Biochemist: Which surface of the target does this antibody Fv cover?

Structural biologist: A helical patch of mixed charged and nonpolar side chains on an antibiotic biosynthesis monooxygenase from Rhodobacterales. All the structures and outcomes here are computed predictions, untested by experiment.

Biochemist: The target sequence is: MYARITPYKMKPGSKDAAMKIMDKLKDQIMALPGQHSFLNVLDDKAGSGYVVSTTELSETSPETAEKIKGLWANFASYIEGQPQAHSFEVLADWKR

The starting Fv is: VH: EVKLVESGGGLVQPGGSLRLACATSGFTFSDYQMSWVRQPPGKALEWLGFIKSKVFGETTEYSASVKGRFTISRDNSQSSLYLQMNTLRAEDSATYYCARSPEGKLENIAYWGQGTLVTVSA VL: DIVMTQSPSSLAVSAGEKVTMNCKSSQSLRKRNRVLNKLAWYQQKPGQSPKLLIYWADDRASGVPDRFTGSGSGTDFALTISSVQAEDLAVYYCKQSLSGFTFGGGTKLEIK

In silico complex, binder last:
Amino acid sequence: MYARITPYKMKPGSKDAAMKIMDKLKDQIMALPGQHSFLNVLDDKAGSGYVVSTTELSETSPETAEKIKGLWANFASYIEGQPQAHSFEVLADWKR
Amino acid sequence: EVKLVESGGGLVQPGGSLRLACATSGFTFSDYQMSWVRQPPGKALEWLGFIKSKVFGETTEYSASVKGRFTISRDNSQSSLYLQMNTLRAEDSATYYCARSPEGKLENIAYWGQGTLVTVSA
Amino acid sequence: DIVMTQSPSSLAVSAGEKVTMNCKSSQSLRKRNRVLNKLAWYQQKPGQSPKLLIYWADDRASGVPDRFTGSGSGTDFALTISSVQAEDLAVYYCKQSLSGFTFGGGTKLEIK
């Protein structure tokens, strides 16, 4: 199990608009090859957030990378800059 | 062109069984959530259940009115959707539609077949 | 189970008039702390299969004329036709998609 973690900066006042867009994209996100889970967290006061996506695949194909870039494009008006993902191995994933 | 064609309707006695089929074309069938919806003559639409796409595990959900009596299945190799109806009652008399979700896998129904008539009577 | 109630059950208007029909759900169609309303509107013309008009309460489906507008949030929703055309003669259904699907009882629109 692997994780793609993407730090992002939310523009002020954009939380509700971004959540609506994210909810509309849920099926496309969860249909990505190997996609296992999706967590999006935001400190709204600071505007700092992270998307944590877990996948069964150790590598992201160029095709999948282009789909992910296209998904992020829907948020261009609500986030600052172009978020860059970082890849990790999941060492533990415990749920209660 | 997205095309959905229901078949297998007809006259059946109470307590009987019937199997409906929906032949599909014009899209990659396995990519879509599919639903069955019925409409008694002159009455409102009633959703019966759906079956999820291949990537979401092809799991089913049913309305309370048919759960335990009806079974939805799909054959992705034949691009076909099925409804097995058991223990039929007079109130099951309706036109039965198969239906497909919109493009982009939205949580809705966008394309409908022409329907097939089921009449449950003694 | 979520109950969907539509009003009025029928109405008649002249071509060019504005109409509004209502749909009320027994519980919110927007999950707590979310903004997306899981509500759709369908048009069924006489002798035809239903057609999707509006999804997510206010998003117009492809090819649907601008005169159709969805509005509302939570438990109370409306479909507005700004200038009714003769071809708008139909029964209109709302549907929830939060937990399974449930259609309302329909609103029949007639053109005088």

With each chain numbered sequentially, what touches what?

Structural biologist: The VL loops cover target D16, M19, K20, D23 and K24, while VH meets target D27, M30 and A31.

Biochemist: VL V35 in CDR-L1 rests against target D16, M19 and K20. Which way, if any, would V35→T move binding?

Structural biologist: Upward, in the prediction, so this becomes the incumbent. Threonine keeps the M19 and K20 contacts and adds two hydrogen bonds to target D23, one involving backbone. These probably outweigh losing its D16 contact and that of VL R34 with target M19.

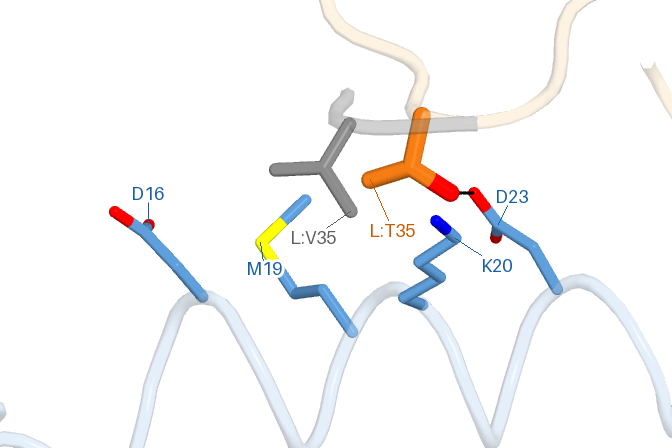
VL V35→T beside target D16, M19, K20 and D23, with the old side chain gray, the new one orange and target residues blue. Only one of the repeated predictions is pictured each time, with dashes for its possible hydrogen bonds; the text goes by what most predictions agree on, which may be fewer bonds.

Biochemist: VH L106 in CDR-H3 lies against target D27 with a backbone hydrogen bond, and VL R34 forms a salt bridge to target D23. Do VH L106→E and VL R34→S make the Fv stick better?

Structural biologist: No, predicted binding is much worse. Glutamate keeps leucine's contacts but brings negative charge beside D27, while serine hardly reaches D23. Repulsion and the lost bridge may both contribute.

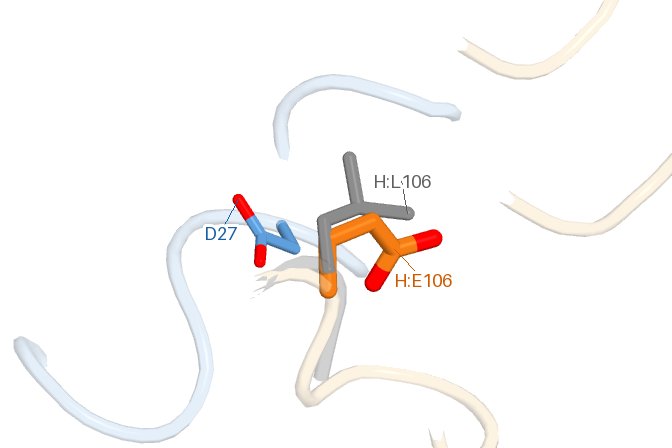
VH L106→E beside target D27.

Biochemist: In CDR-L2, VL D58 grazes target K20, and VL D59 pairs with target K24. Is D58→L with D59→N better, worse or a tie?

Structural biologist: Far worse, as modelled, with no reliable placement of the Fv. Losing the K24 salt bridge is one possible cause.

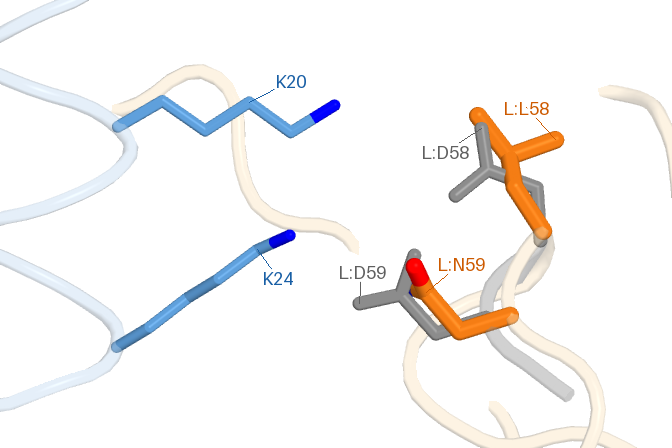
VL D58→L and D59→N, laid onto the earlier design's pose, with target K20 and K24.

Biochemist: VL L36 nestles among target K20, D23 and K24. Does VL L36→K enhance binding when combined with VL D59→E at the K24 bridge?

Structural biologist: No, it sharply reduces predicted binding, and the pose is uncertain. The target lysines might repel another lysine, or the longer acid might fit the bridge poorly.

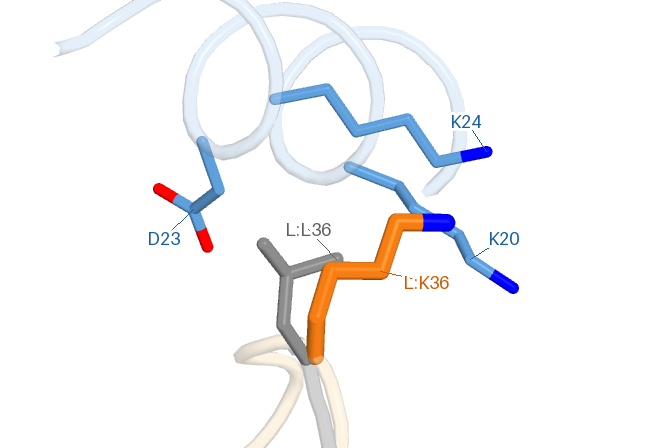
VL L36→K, laid onto the earlier design's pose, with target K20, D23 and K24.

Biochemist: VH F56 in CDR-H2 leans on target M30 and A31. Where does binding go with VH F56→Y plus VL R34→G, replacing the arginine paired with target D23?

Structural biologist: Steeply downward, by prediction. No dependable complex emerges, and this pair cannot separate the added hydroxyl from the missing charge.

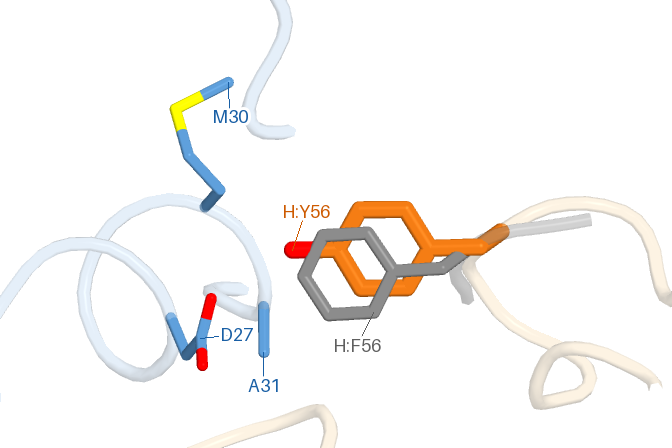
VH F56→Y near target D27, M30 and A31.

Biochemist: VH F56→D replaces that same ring on M30 and A31, and VH K105→L changes a residue that only brushes target D27. Does this variant stick better?

Structural biologist: No, it is expected to bind much worse, and its placement is unresolved. An acid probably suits that nonpolar patch poorly, though the leucine may also matter.

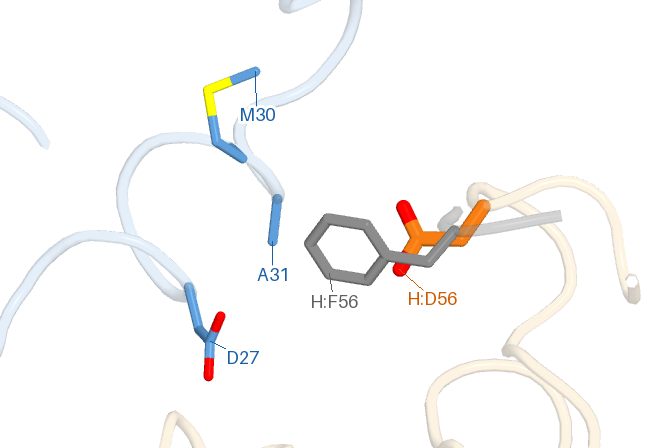
VH F56→D near target D27, M30 and A31.

Biochemist: VL R34 and T35 hold target D23 by a salt bridge and hydrogen bonds. How would you tag R34→S with T35→V?

Structural biologist: Much worse in the prediction, without a trustworthy pose. Serine lacks the charge and valine the hydroxyl, so D23 presumably loses both partners.

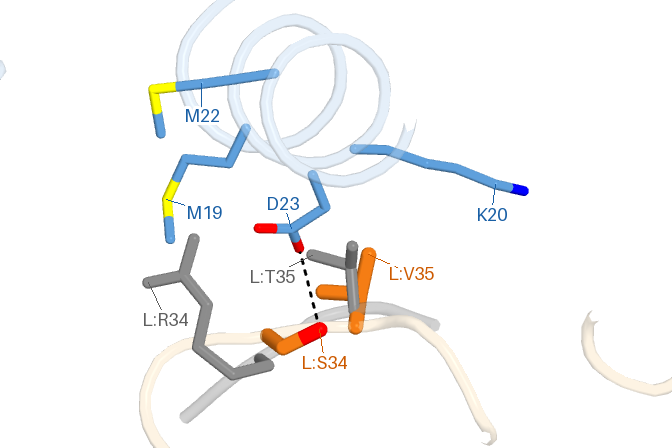
VL R34→S and T35→V with target M19, K20, M22 and D23.

Biochemist: Does VH F56→Y alone, at the contact with target M30 and A31, enhance binding?

Structural biologist: No, computed binding falls greatly, and no clear pose remains. One hydroxyl is therefore enough, perhaps because it crowds the site or is costly to bury.

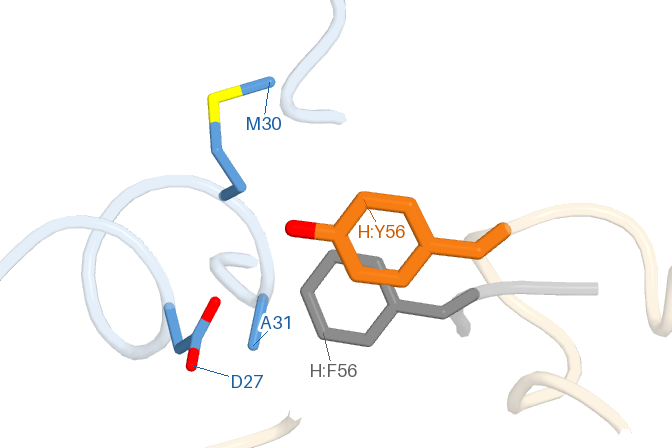
VH F56→Y with target D27, M30 and A31.

Biochemist: VL D58 makes only glancing contact with target K20. In what direction would D58→P move binding?

Structural biologist: Far downward, as predicted, with the docking left uncertain. So faint a contact does not explain that; proline may distort CDR-L2.

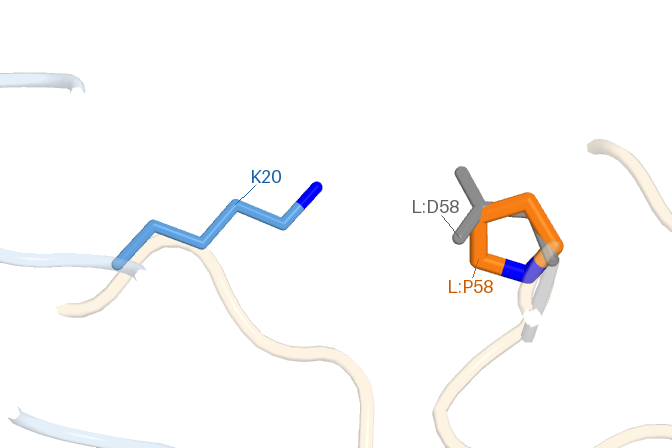
VL D58→P, laid onto the earlier design's pose, with target K20.

Biochemist: Back at the two polar partners of target D23, do VL R34→S and T35→I improve the grip?

Structural biologist: No, modelled binding is far weaker, with no settled arrangement. Extra nonpolar bulk apparently cannot replace the charge and hydroxyl.

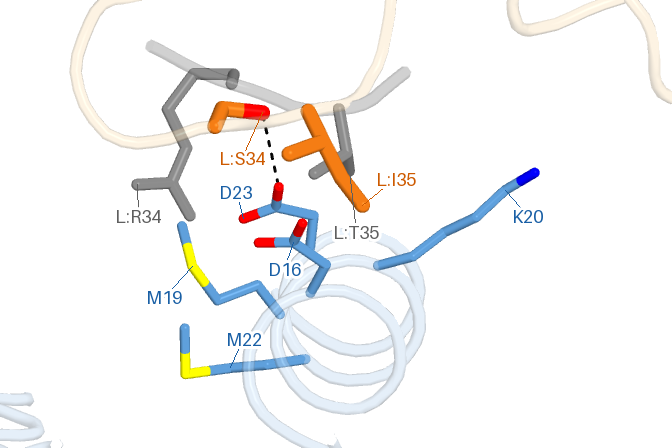
VL R34→S and T35→I with target D16, M19, K20, M22 and D23.

Biochemist: VH V55 touches target A31, and VH L106 has its packing and backbone bond to target D27. Better, worse or tie for V55→A with L106→N?

Structural biologist: Better, by prediction, and both join the incumbent. Alanine scarcely reaches A31, while asparagine keeps both D27 interactions. The contacts don't explain the gain, and neither substitution can be credited alone.

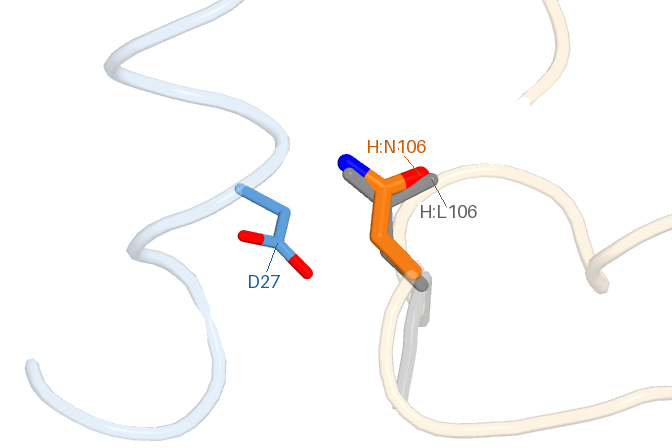
VH L106→N beside target D27.

Biochemist: VH K105 and E107 each just skim target D27. Does K105→Q with E107→D enhance binding?

Structural biologist: Yes, it enhances predicted binding, and both are carried forward. Glutamine stays marginal, and aspartate actually puts like charge near D27. VL T35 gains packing against target D23, so a small shift in fit might be responsible.

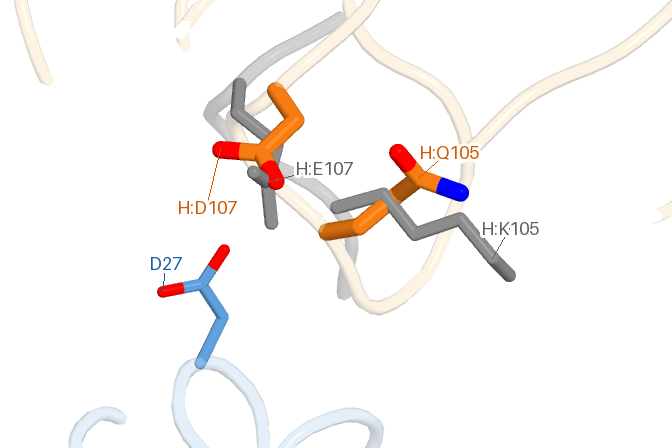
VH K105→Q and E107→D beside target D27.

Biochemist: VH N106 now sits against target D27 and makes the backbone bond. Which way does N106→P take binding?

Structural biologist: Sharply downward in the model. Packing survives but the hydrogen bond disappears, probably because proline has no amide hydrogen to donate.

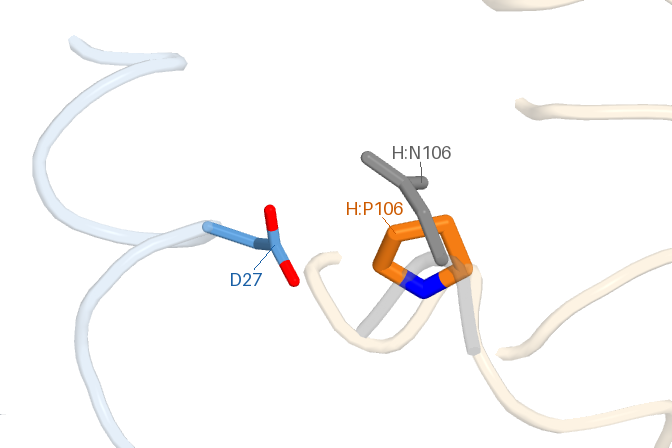
VH N106→P beside target D27.

Biochemist: VH G104 hardly meets target D27 and Q28, while VL R34 bridges to target D23. Do VH G104→Y and VL R34→W make it stick better?

Structural biologist: No, predicted binding is much worse. Tyrosine contacts target Q28 and A31, tryptophan contacts target D23 and K26, and the charge conflict at VH D107 eases. Those gains may not repay the lost salt bridge or glycine's flexibility.

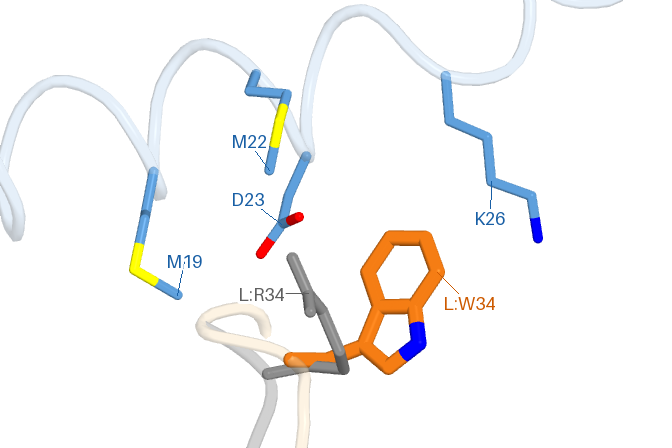
VL R34→W with target M19, M22, D23 and K26.

Biochemist: VH Q105 grazes target D27, and VL W56 in CDR-L2 lies against target K24. What tag goes on VH Q105→K with VL W56→D?

Structural biologist: Worse, by a wide predicted margin, with no credible pose. An acid may be no substitute for a broad ring against K24, although the VH reversion confounds that reading.

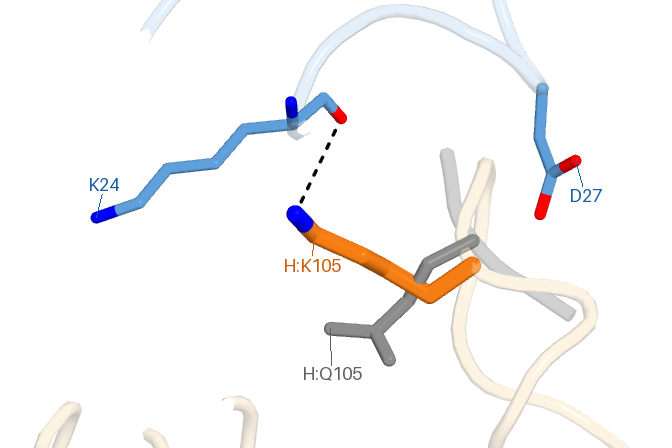
VH Q105→K with target K24 and D27.

Biochemist: VL T35 touches target M19, K20 and D23, hydrogen bonding to D23. Does T35→I alone enhance binding?

Structural biologist: No, it greatly reduces computed binding. The Fv docks differently, with isoleucine against target K24 and L25 and a backbone hydrogen bond to target N74. Threonine's hydroxyl seems to help anchor the incumbent.

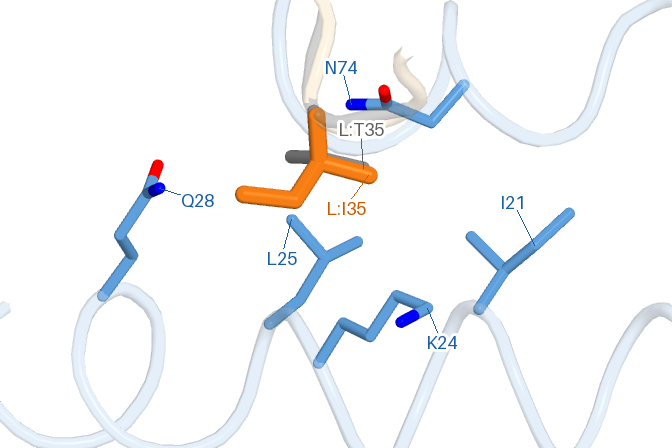
VL T35→I, with the old binder laid onto the new pose, near target I21, K24, L25, Q28 and N74.

Biochemist: VL D59 has the salt bridge to target K24. Where would D59→N by itself move binding?

Structural biologist: Far downward, the prediction says. The bridge becomes a hydrogen bond, and VL L36 loses contact with target K20. Since the two side chains are similar in size, charge is the likely difference.

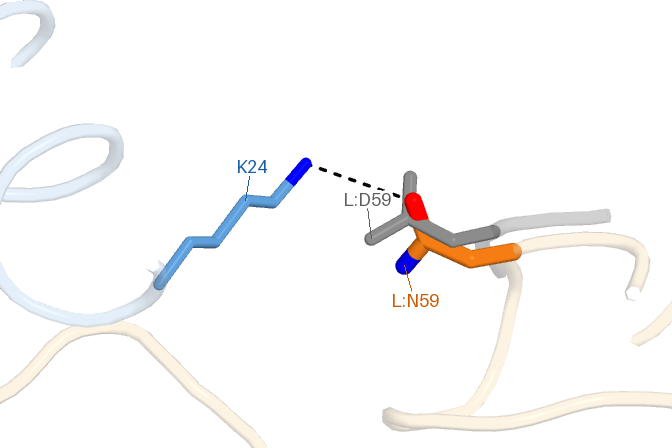
VL D59→N beside target K24.

Biochemist: Which design comes out best overall?

Structural biologist: The one carrying VL V35→T with VH V55→A, K105→Q, L106→N and E107→D. It is predicted to bind far better than the starting Fv, with a confidently modelled interface.

Its sequence is: VH: EVKLVESGGGLVQPGGSLRLACATSGFTFSDYQMSWVRQPPGKALEWLGFIKSKAFGETTEYSASVKGRFTISRDNSQSSLYLQMNTLRAEDSATYYCARSPEGQNDNIAYWGQGTLVTVSA VL: DIVMTQSPSSLAVSAGEKVTMNCKSSQSLRKRNRTLNKLAWYQQKPGQSPKLLIYWADDRASGVPDRFTGSGSGTDFALTISSVQAEDLAVYYCKQSLSGFTFGGGTKLEIK

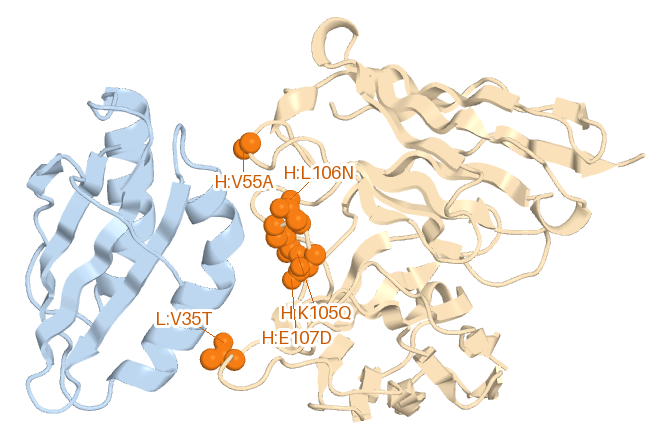
The final complex, with the target pale blue, the binder pale orange and side chains that differ from the start as orange spheres.

Biochemist: What does this target want from a binder?

Structural biologist: The predictions favor matched partners for its charged residues. Target D23 takes a positive arginine at VL 34 and a small hydrogen-bonding threonine at VL 35. Target K24 takes an aspartate at VL 59, with nonpolar packing from VL L36 and W56. The case for VL R34, L36 and W56 is less certain, because each changes only alongside another substitution.

On VH, they favor phenylalanine at 56 against target M30 and A31, and a backbone at 106 that can hydrogen bond to target D27. They argue against proline at VH 106 or VL 58, tyrosine at VH 56, valine or isoleucine at VL 35, and a neutral amide at VL 59.